User: The binder here is a nanobody, and it covers a patch of an ArnR1-like winged helix-turn-helix domain where helix, strand and loop meet. What does that surface offer?
Target sequence: MDWDKYGFVSASKYRKKVVLALQKKPKTPKEIEEEVGYHLSHVSNTLGELSDEGIVRCLTEKRSKGRVYGLTKLGEEIAQQLVK
Starting nanobody, the first template: QVQLVETGGGLVQPGGSLRLSCTASGFTSGDYFMTWYRQAPGKQRELVAVIALSSGGTNYTDSVRGRFTISRDNTKNMVYLQMNSLKPEDTAVYYCNVAGSKSWGQGTQVTVSS

Modelled complex:
């Protein structure tokens, strides 16, 4: 477990909610917005932060529309720890 | 090295069905996404379907939702794409991939035409 990255996620309710939303399945930013209730631009920025830290991955190879994100192995480990 | 082999493509009439198979090797299991992409001539490669290996959760591009089903056989390291109600717009080379891999297989051609 990377506890520094766990701390990065757990210190923000926004990052926690986004990570937990992706635990069930890969999702678009719109699907995450609908589940967690944050503004789409905030969801997208949060996904960018999480991607930079290797916690999520964009699964669409080239941006055209409706990007899909999923948890990496690290992201899954963090999500599991968050729910304990 | 990740190795990917796609099979099951072919020529089919509109409204028909095909089942694509993907064998993936050379990676550790359990912690990856398995994905299907497609690329039509002159178009960008696009995501079709994804399955998260840990949760089994799936997602689909809107144009195939309700018609295509991604699934995995954990015992055989196989991923499938069941394609029903095929349309001419589904004509493409289909590729499977393991998320995070830059290796691609040859793909399998699906042609939907009368």

Advisor: A mix of greasy and charged ground. Pro26, Leu59, Val68 and Leu71 of the target are greasy; Lys24, Lys73 and Arg57 are positive, while Glu31 and Glu76 are negative. In the template, the binder's Phe33 rests against Pro26, Leu59, Gly70 and Leu71, Asn59 hydrogen-bonds to Glu31 and to the backbone of Pro26, and Ser54 hydrogen-bonds to Glu76. Residues are numbered sequentially along each chain. Every structure here is a computed model, and every verdict on binding is a prediction drawn from such models, not a measurement.

User: Start with CDR2. Is glycine 57 to asparagine predicted to be harmful or helpful to the complex with the target?

Advisor: Neither; it is predicted to be roughly neutral, so the template stays as it is. Gly57 only grazes the target's Lys24, Lys25 and Pro26. Asn57 lies against both lysines and hydrogen-bonds to the backbone of Lys24, but the binder's Ala52 loses its contact with Pro26. The gain and the loss may roughly cancel.

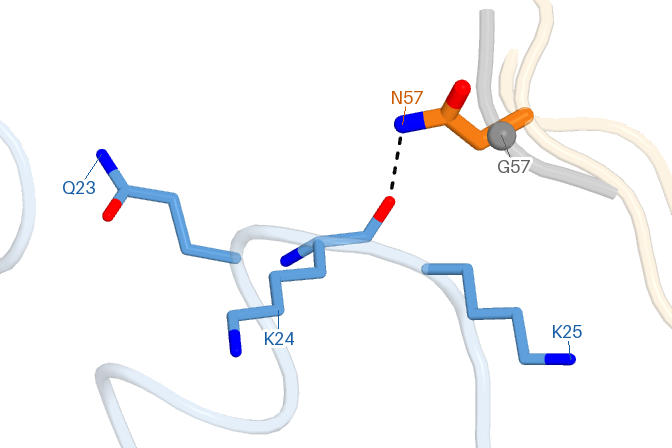
Glycine 57 to asparagine beside the target's Gln23, Lys24 and Lys25, with the old side chain gray, the new one orange and target residues blue. The close-ups each come from a single predicted structure, whose polar contacts are dashed; the discussion ignores those that don't recur across predictions.

User: Does aspartate 31 to serine, in CDR1, render the binder less effective at binding the target?

Advisor: No; it is predicted to be equally effective, and the template is kept. Neither Asp31 nor Ser31 holds a steady contact with the target in these models, so removing the negative charge probably costs little here.

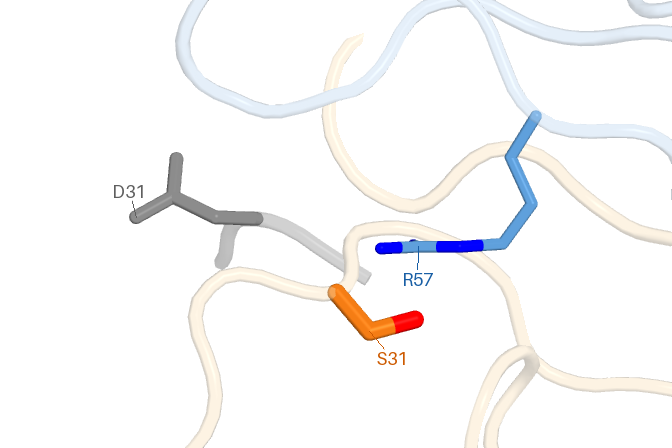
Aspartate 31 to serine near the target's Arg57, with the old binder laid onto the new pose.

User: Hey, serine 54 to aspartate, in CDR2: good idea or bad idea for binding?

Advisor: Bad idea; binding is predicted to drop, and the mutation is discarded. Ser54 hydrogen-bonds to the target's Glu76, whereas Asp54 just brushes it. Two negative side chains facing each other probably repel.

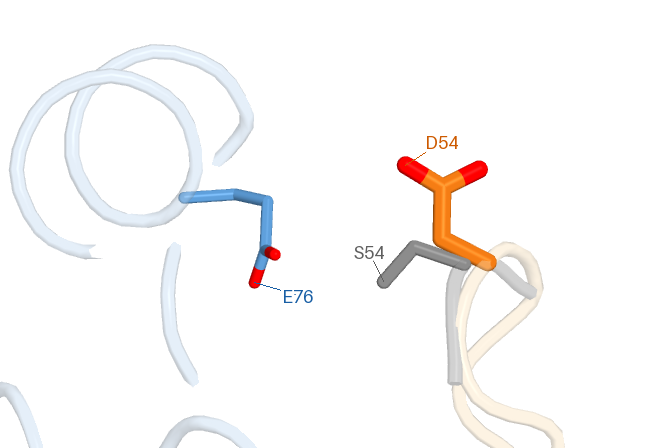
Serine 54 to aspartate facing the target's Glu76.

User: Next, a triple candidate. Are valine 50 to tyrosine, glycine 57 to aspartate and glycine 100 to tyrosine together predicted to be harmful or helpful to the complex?

Advisor: Harmful, by a large predicted margin, so the template stands. Val50 rests against the target's Pro26 and Leu59, Gly57 lies lightly by the Lys24 to Pro26 stretch, and Gly100, in CDR3, grazes Arg57. For the candidate, the modelling offers no placement worth trusting, so its new contacts can't be read. Two added rings may simply be too bulky, but nothing here separates the three mutations.

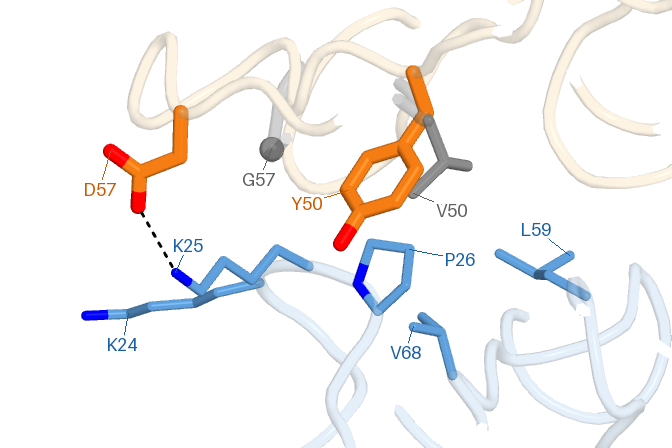
Valine 50 to tyrosine and glycine 57 to aspartate near the target's Lys24, Lys25, Pro26, Leu59 and Val68.

User: Does asparagine 59 to histidine, in CDR2, render the binder less effective at binding the target?

Advisor: Yes, it is predicted to be less effective, and Asn59 stays. Asn59 hydrogen-bonds both to Glu31 and to the backbone of Pro26 on the target. His59 loses both and rests against Val68 instead. One greasy contact probably doesn't repay two lost polar ones.

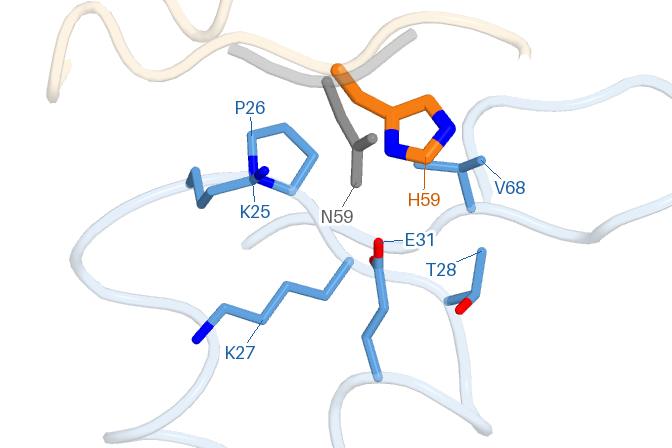
Asparagine 59 to histidine among the target's Lys25, Pro26, Lys27, Thr28, Glu31 and Val68.

User: Hey, aspartate 31 to asparagine, phenylalanine 33 to tyrosine and glycine 57 to tyrosine, all at once: good idea or bad idea for binding?

Advisor: Bad idea; predicted binding falls a long way, and the template is unchanged. Phe33 sits on the target's greasy patch of Pro26, Leu59, Gly70 and Leu71, Gly57 skirts the loop beside it, and Asp31 has no steady contact. The model of the candidate isn't reliable enough to show what replaces them. The contacts don't explain the drop, and no single mutation can be blamed.

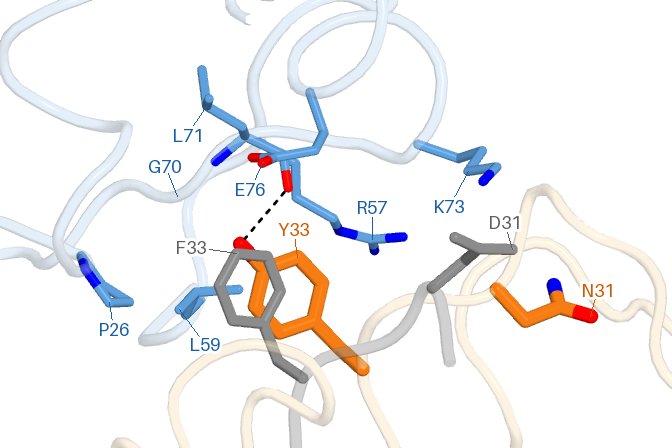
Phenylalanine 33 to tyrosine and aspartate 31 to asparagine near the target's Pro26, Arg57, Leu59, Gly70, Leu71, Lys73 and Glu76.

User: Is tyrosine 32 to asparagine, in CDR1, predicted to be harmful or helpful to the complex with the target?

Advisor: Helpful: it is predicted to bind better, and Asn32 is carried into the template. Tyr32 makes no steady contact with the target. Asn32 hydrogen-bonds to Glu76 and to the backbone of Leu71, and touches Thr72. Elsewhere, the binder's Asp31 gains a salt bridge with the target's Arg57, and Gln44 a hydrogen bond to the backbone of Lys62. A small polar side chain probably suits this polar spot better than a large ring.

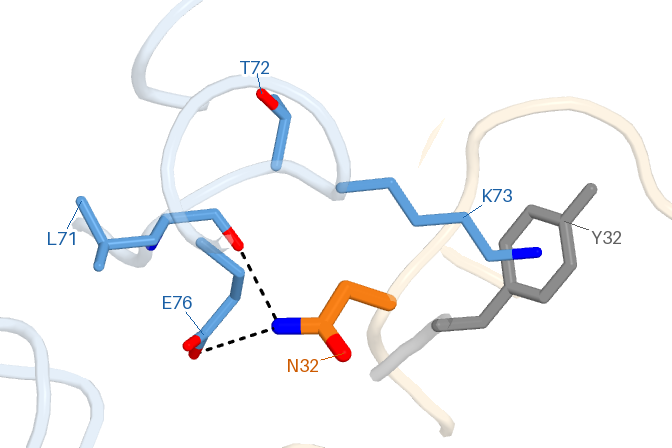
Tyrosine 32 to asparagine by the target's Leu71, Thr72, Lys73 and Glu76.

User: On that template, do glycine 30 to aspartate, aspartate 31 to lysine and asparagine 59 to lysine together render the binder less effective?

Advisor: Yes, far less effective by prediction; all three are dropped. Residue 30 skims the target's Lys73 before and after. Lys31 loses the salt bridge that Asp31 makes with Arg57, probably because like charges repel. Lys59 keeps hold of Glu31 through a salt bridge and also touches Val68, but gives up the hydrogen bond to the backbone of Pro26. How much each change costs is not isolated.

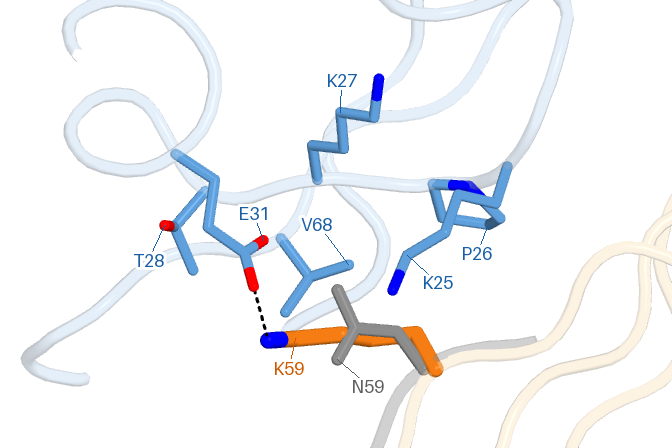
Asparagine 59 to lysine near the target's Lys25, Pro26, Lys27, Thr28, Glu31 and Val68.

User: Hey, phenylalanine 33 to tyrosine, glycine 100 to asparagine and serine 101 to glycine: good idea or bad idea for binding?

Advisor: Good idea; predicted affinity rises, and all three mutations join the template. Tyr33 still rests against the target's Pro26, Leu59 and Gly70, and adds a hydrogen bond to the backbone of Leu71. Asn100 hydrogen-bonds to Arg57 and to the backbone of Cys58, where Gly100 merely grazed Arg57. Residue 101 has no steady contact either way. The binder's Asp31 loses its salt bridge with Arg57, though Asn32 and the backbone of Ala99 now hydrogen-bond to that arginine. The added polar groups probably help, but the three mutations share the credit.

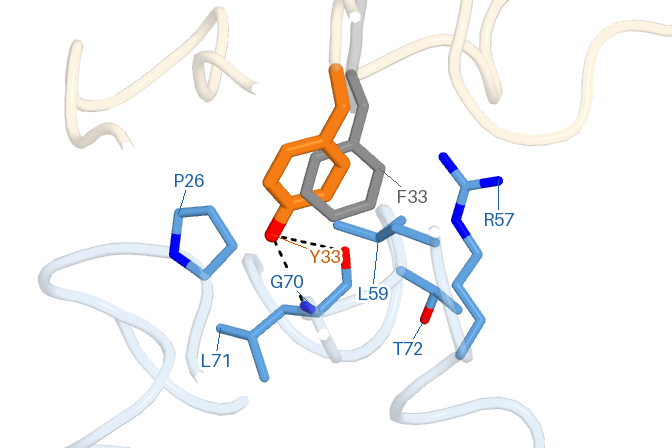
Phenylalanine 33 to tyrosine over the target's Pro26, Arg57, Leu59, Gly70, Leu71 and Thr72.

User: Is serine 54 to arginine predicted to be harmful or helpful to the complex with the target?

Advisor: Neither; the prediction is roughly neutral, and Ser54 remains. Arg54 swaps the serine's hydrogen bond to the target's Glu76 for a salt bridge with it, but also sits close to Lys73, which is positive too. Attraction and repulsion may offset each other.

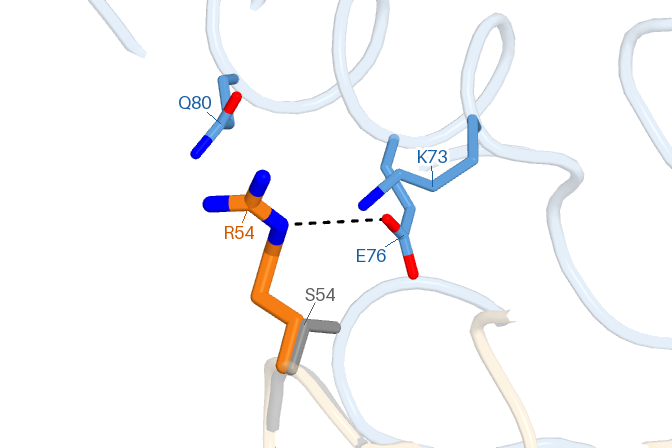
Serine 54 to arginine near the target's Lys73, Glu76 and Gln80.

User: Does leucine 53 to proline, in CDR2, render the binder less effective at binding the target?

Advisor: No; it is predicted to be equally effective, and the template doesn't change. Leu53 has no steady contact with the target, and Pro53 only skims Glu76. Around it, Asn32 loses its hydrogen bonds to Arg57 and to the backbone of Leu71, while Tyr37 gains one to the backbone of Glu61, and Leu47 and Asn100 touch Val68 and Leu59. These shifts may balance out.

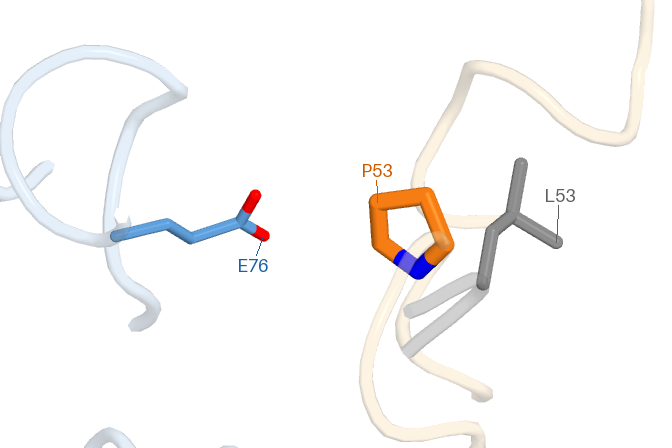
Leucine 53 to proline near the target's Glu76.

User: Hey, glycine 30 to proline, threonine 58 to proline and asparagine 100 to glycine: good idea or bad idea for binding?

Advisor: Bad idea; binding is predicted to drop, and the template holds. Gly100 loses the hydrogen bonds that Asn100 makes to the target's Arg57 and to the backbone of Cys58, having no side chain to make them. Pro30 and Pro58 touch the target little, as did the residues they replace. Ser55 also loses its hydrogen bond to the backbone of Lys24. The missing polar contacts probably contribute, but the prolines can't be ruled out.

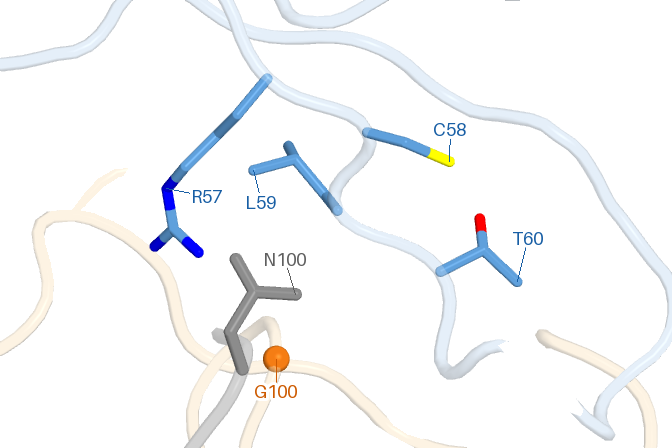
Asparagine 100 to glycine near the target's Arg57, Cys58, Leu59 and Thr60.

User: Are asparagine 32 to isoleucine, glycine 57 to arginine and asparagine 59 to glycine together predicted to be harmful or helpful to the complex?

Advisor: Harmful, and strongly so by prediction; none is kept. The binder's new Arg57 does gain a salt bridge with the target's Glu76 and a hydrogen bond to the backbone of Gln23. But Ile32 has no steady contact, Gly59 only grazes Pro26, and the hydrogen bonds of both asparagines vanish. The whole pose shifts, and Ser54 lets go of Glu76. One new charge pair probably can't replace so many polar contacts, though the separate costs are unknown.

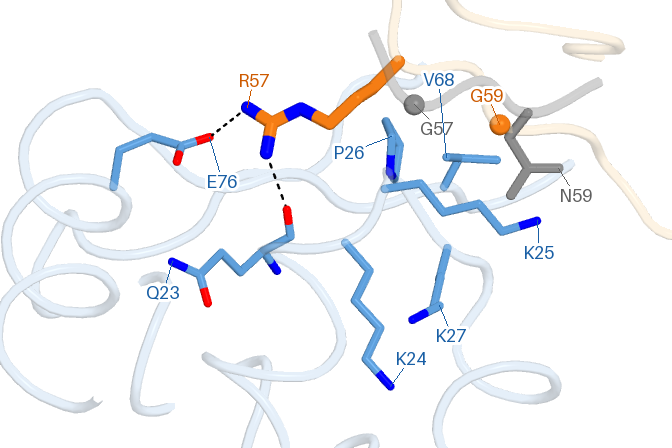
Glycine 57 to arginine and asparagine 59 to glycine near the target's Gln23, Lys24, Lys25, Pro26, Lys27, Val68 and Glu76.

User: Does asparagine 100 to tyrosine, in CDR3, render the binder less effective at binding the target?

Advisor: Yes, it is predicted to be less effective, so Asn100 stays. Tyr100 turns to the target's Glu61, touching it and hydrogen-bonding to it. In exchange, the hydrogen bonds to Arg57 and to the backbone of Cys58 disappear, as does the one from the backbone of Ala99 to Arg57. The larger side chain probably gives up more polar contact than it gains.

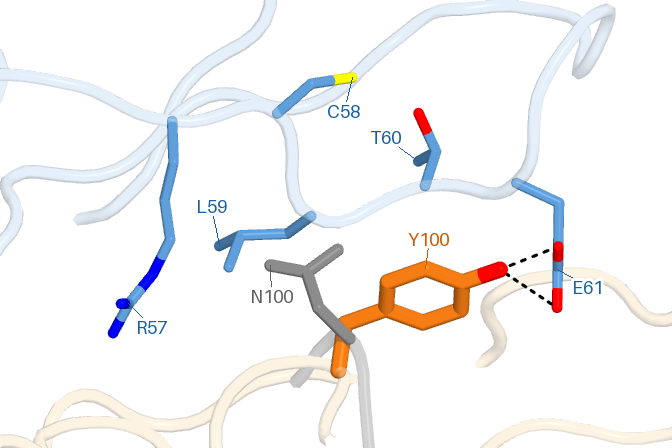
Asparagine 100 to tyrosine near the target's Arg57, Cys58, Leu59, Thr60 and Glu61.

User: Hey, serine 29 to phenylalanine, in CDR1: good idea or bad idea for binding?

Advisor: Bad idea; predicted binding drops sharply, and Ser29 is retained. Ser29 only grazes the target's Lys73, and Phe29 finds no steady contact at all. Asn32 loses its hydrogen bonds to Arg57 and to the backbone of Leu71, but the neutral leucine 53 to proline candidate loses those too. The contacts therefore don't account for the size of this drop.

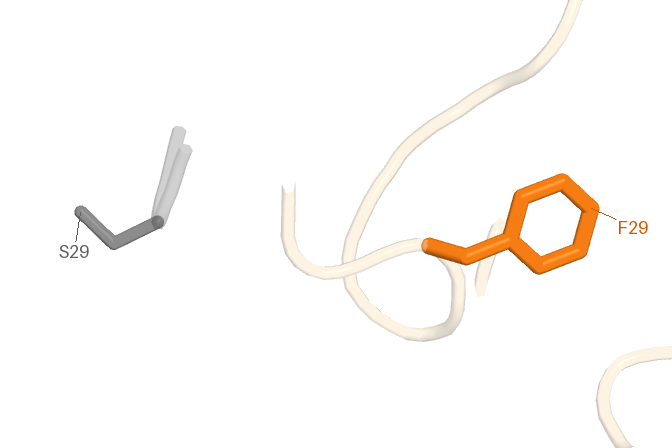
Serine 29 to phenylalanine, with the old binder laid onto the new pose and no target residue close enough to be drawn.

User: Are asparagine 32 to glycine, tyrosine 33 to histidine and asparagine 59 to leucine together predicted to be harmful or helpful to the complex?

Advisor: Harmful, by a wide predicted margin, and the template is unchanged. Gly32 loses every steady contact Asn32 had. His33 still covers Pro26, Leu59, Gly70 and Leu71 but drops the hydrogen bond to the backbone of Leu71. Leu59 of the binder rests on Pro26, Lys27 and Val68, without the hydrogen bonds to Glu31 and to the backbone of Pro26. Asn100 also loses its hydrogen bonds. Losing polar side chains probably hurts, but the shares can't be divided.

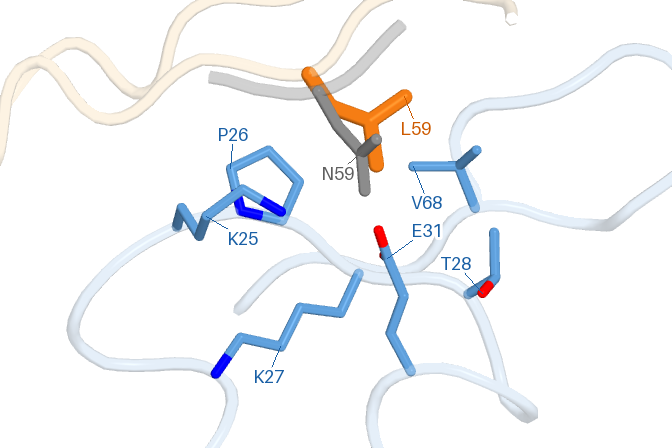
Asparagine 59 to leucine near the target's Lys25, Pro26, Lys27, Thr28, Glu31 and Val68.

User: Which design is predicted to be the best overall, then?

Advisor: The template carrying Asn32, Tyr33, Asn100 and Gly101, which is predicted to bind far better than the starting nanobody.
Best design: QVQLVETGGGLVQPGGSLRLSCTASGFTSGDNYMTWYRQAPGKQRELVAVIALSSGGTNYTDSVRGRFTISRDNTKNMVYLQMNSLKPEDTAVYYCNVANGKSWGQGTQVTVSS

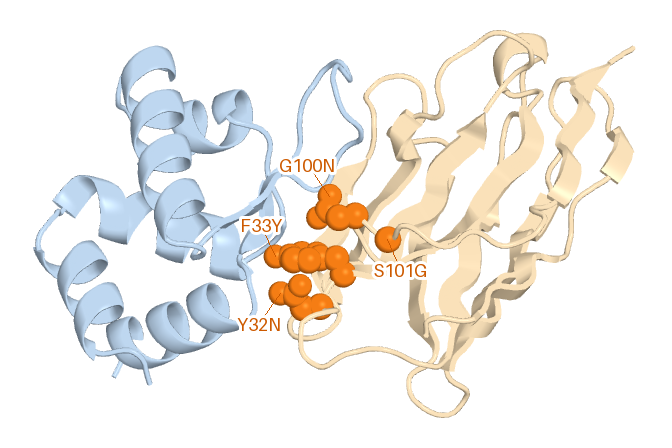
The whole complex, target pale blue and binder pale orange, with the side chains that differ from the starting design as orange spheres.

User: So what does this target want from a binder?

Advisor: The predictions favor small polar side chains around a greasy center. At position 32, asparagine beats tyrosine on its own, reaching Glu76 and the backbone of Leu71; isoleucine and glycine appear only in losing groups. Position 33 wants an aromatic ring over Pro26, Leu59 and Gly70. Tyrosine adds a polar contact, but it arrives in one winning group and one losing group, so its own worth is unproven.

Position 59 favors asparagine, which serves Glu31 and the backbone of Pro26 together. Histidine alone is worse, and lysine, glycine and leucine all sit in losing groups. Position 100 favors asparagine for Arg57 and Cys58: tyrosine alone is worse, and glycine loses in company. At position 54, serine or arginine can partner Glu76, but aspartate should be avoided.

Position 57 tolerates asparagine, while the aspartate, tyrosine and arginine tried there come only in losing groups. Avoid phenylalanine at position 29, even though the contacts don't say why. Above all, a new contact is no guarantee: several candidates gain one and are still predicted to bind worse, often where established polar contacts are lost.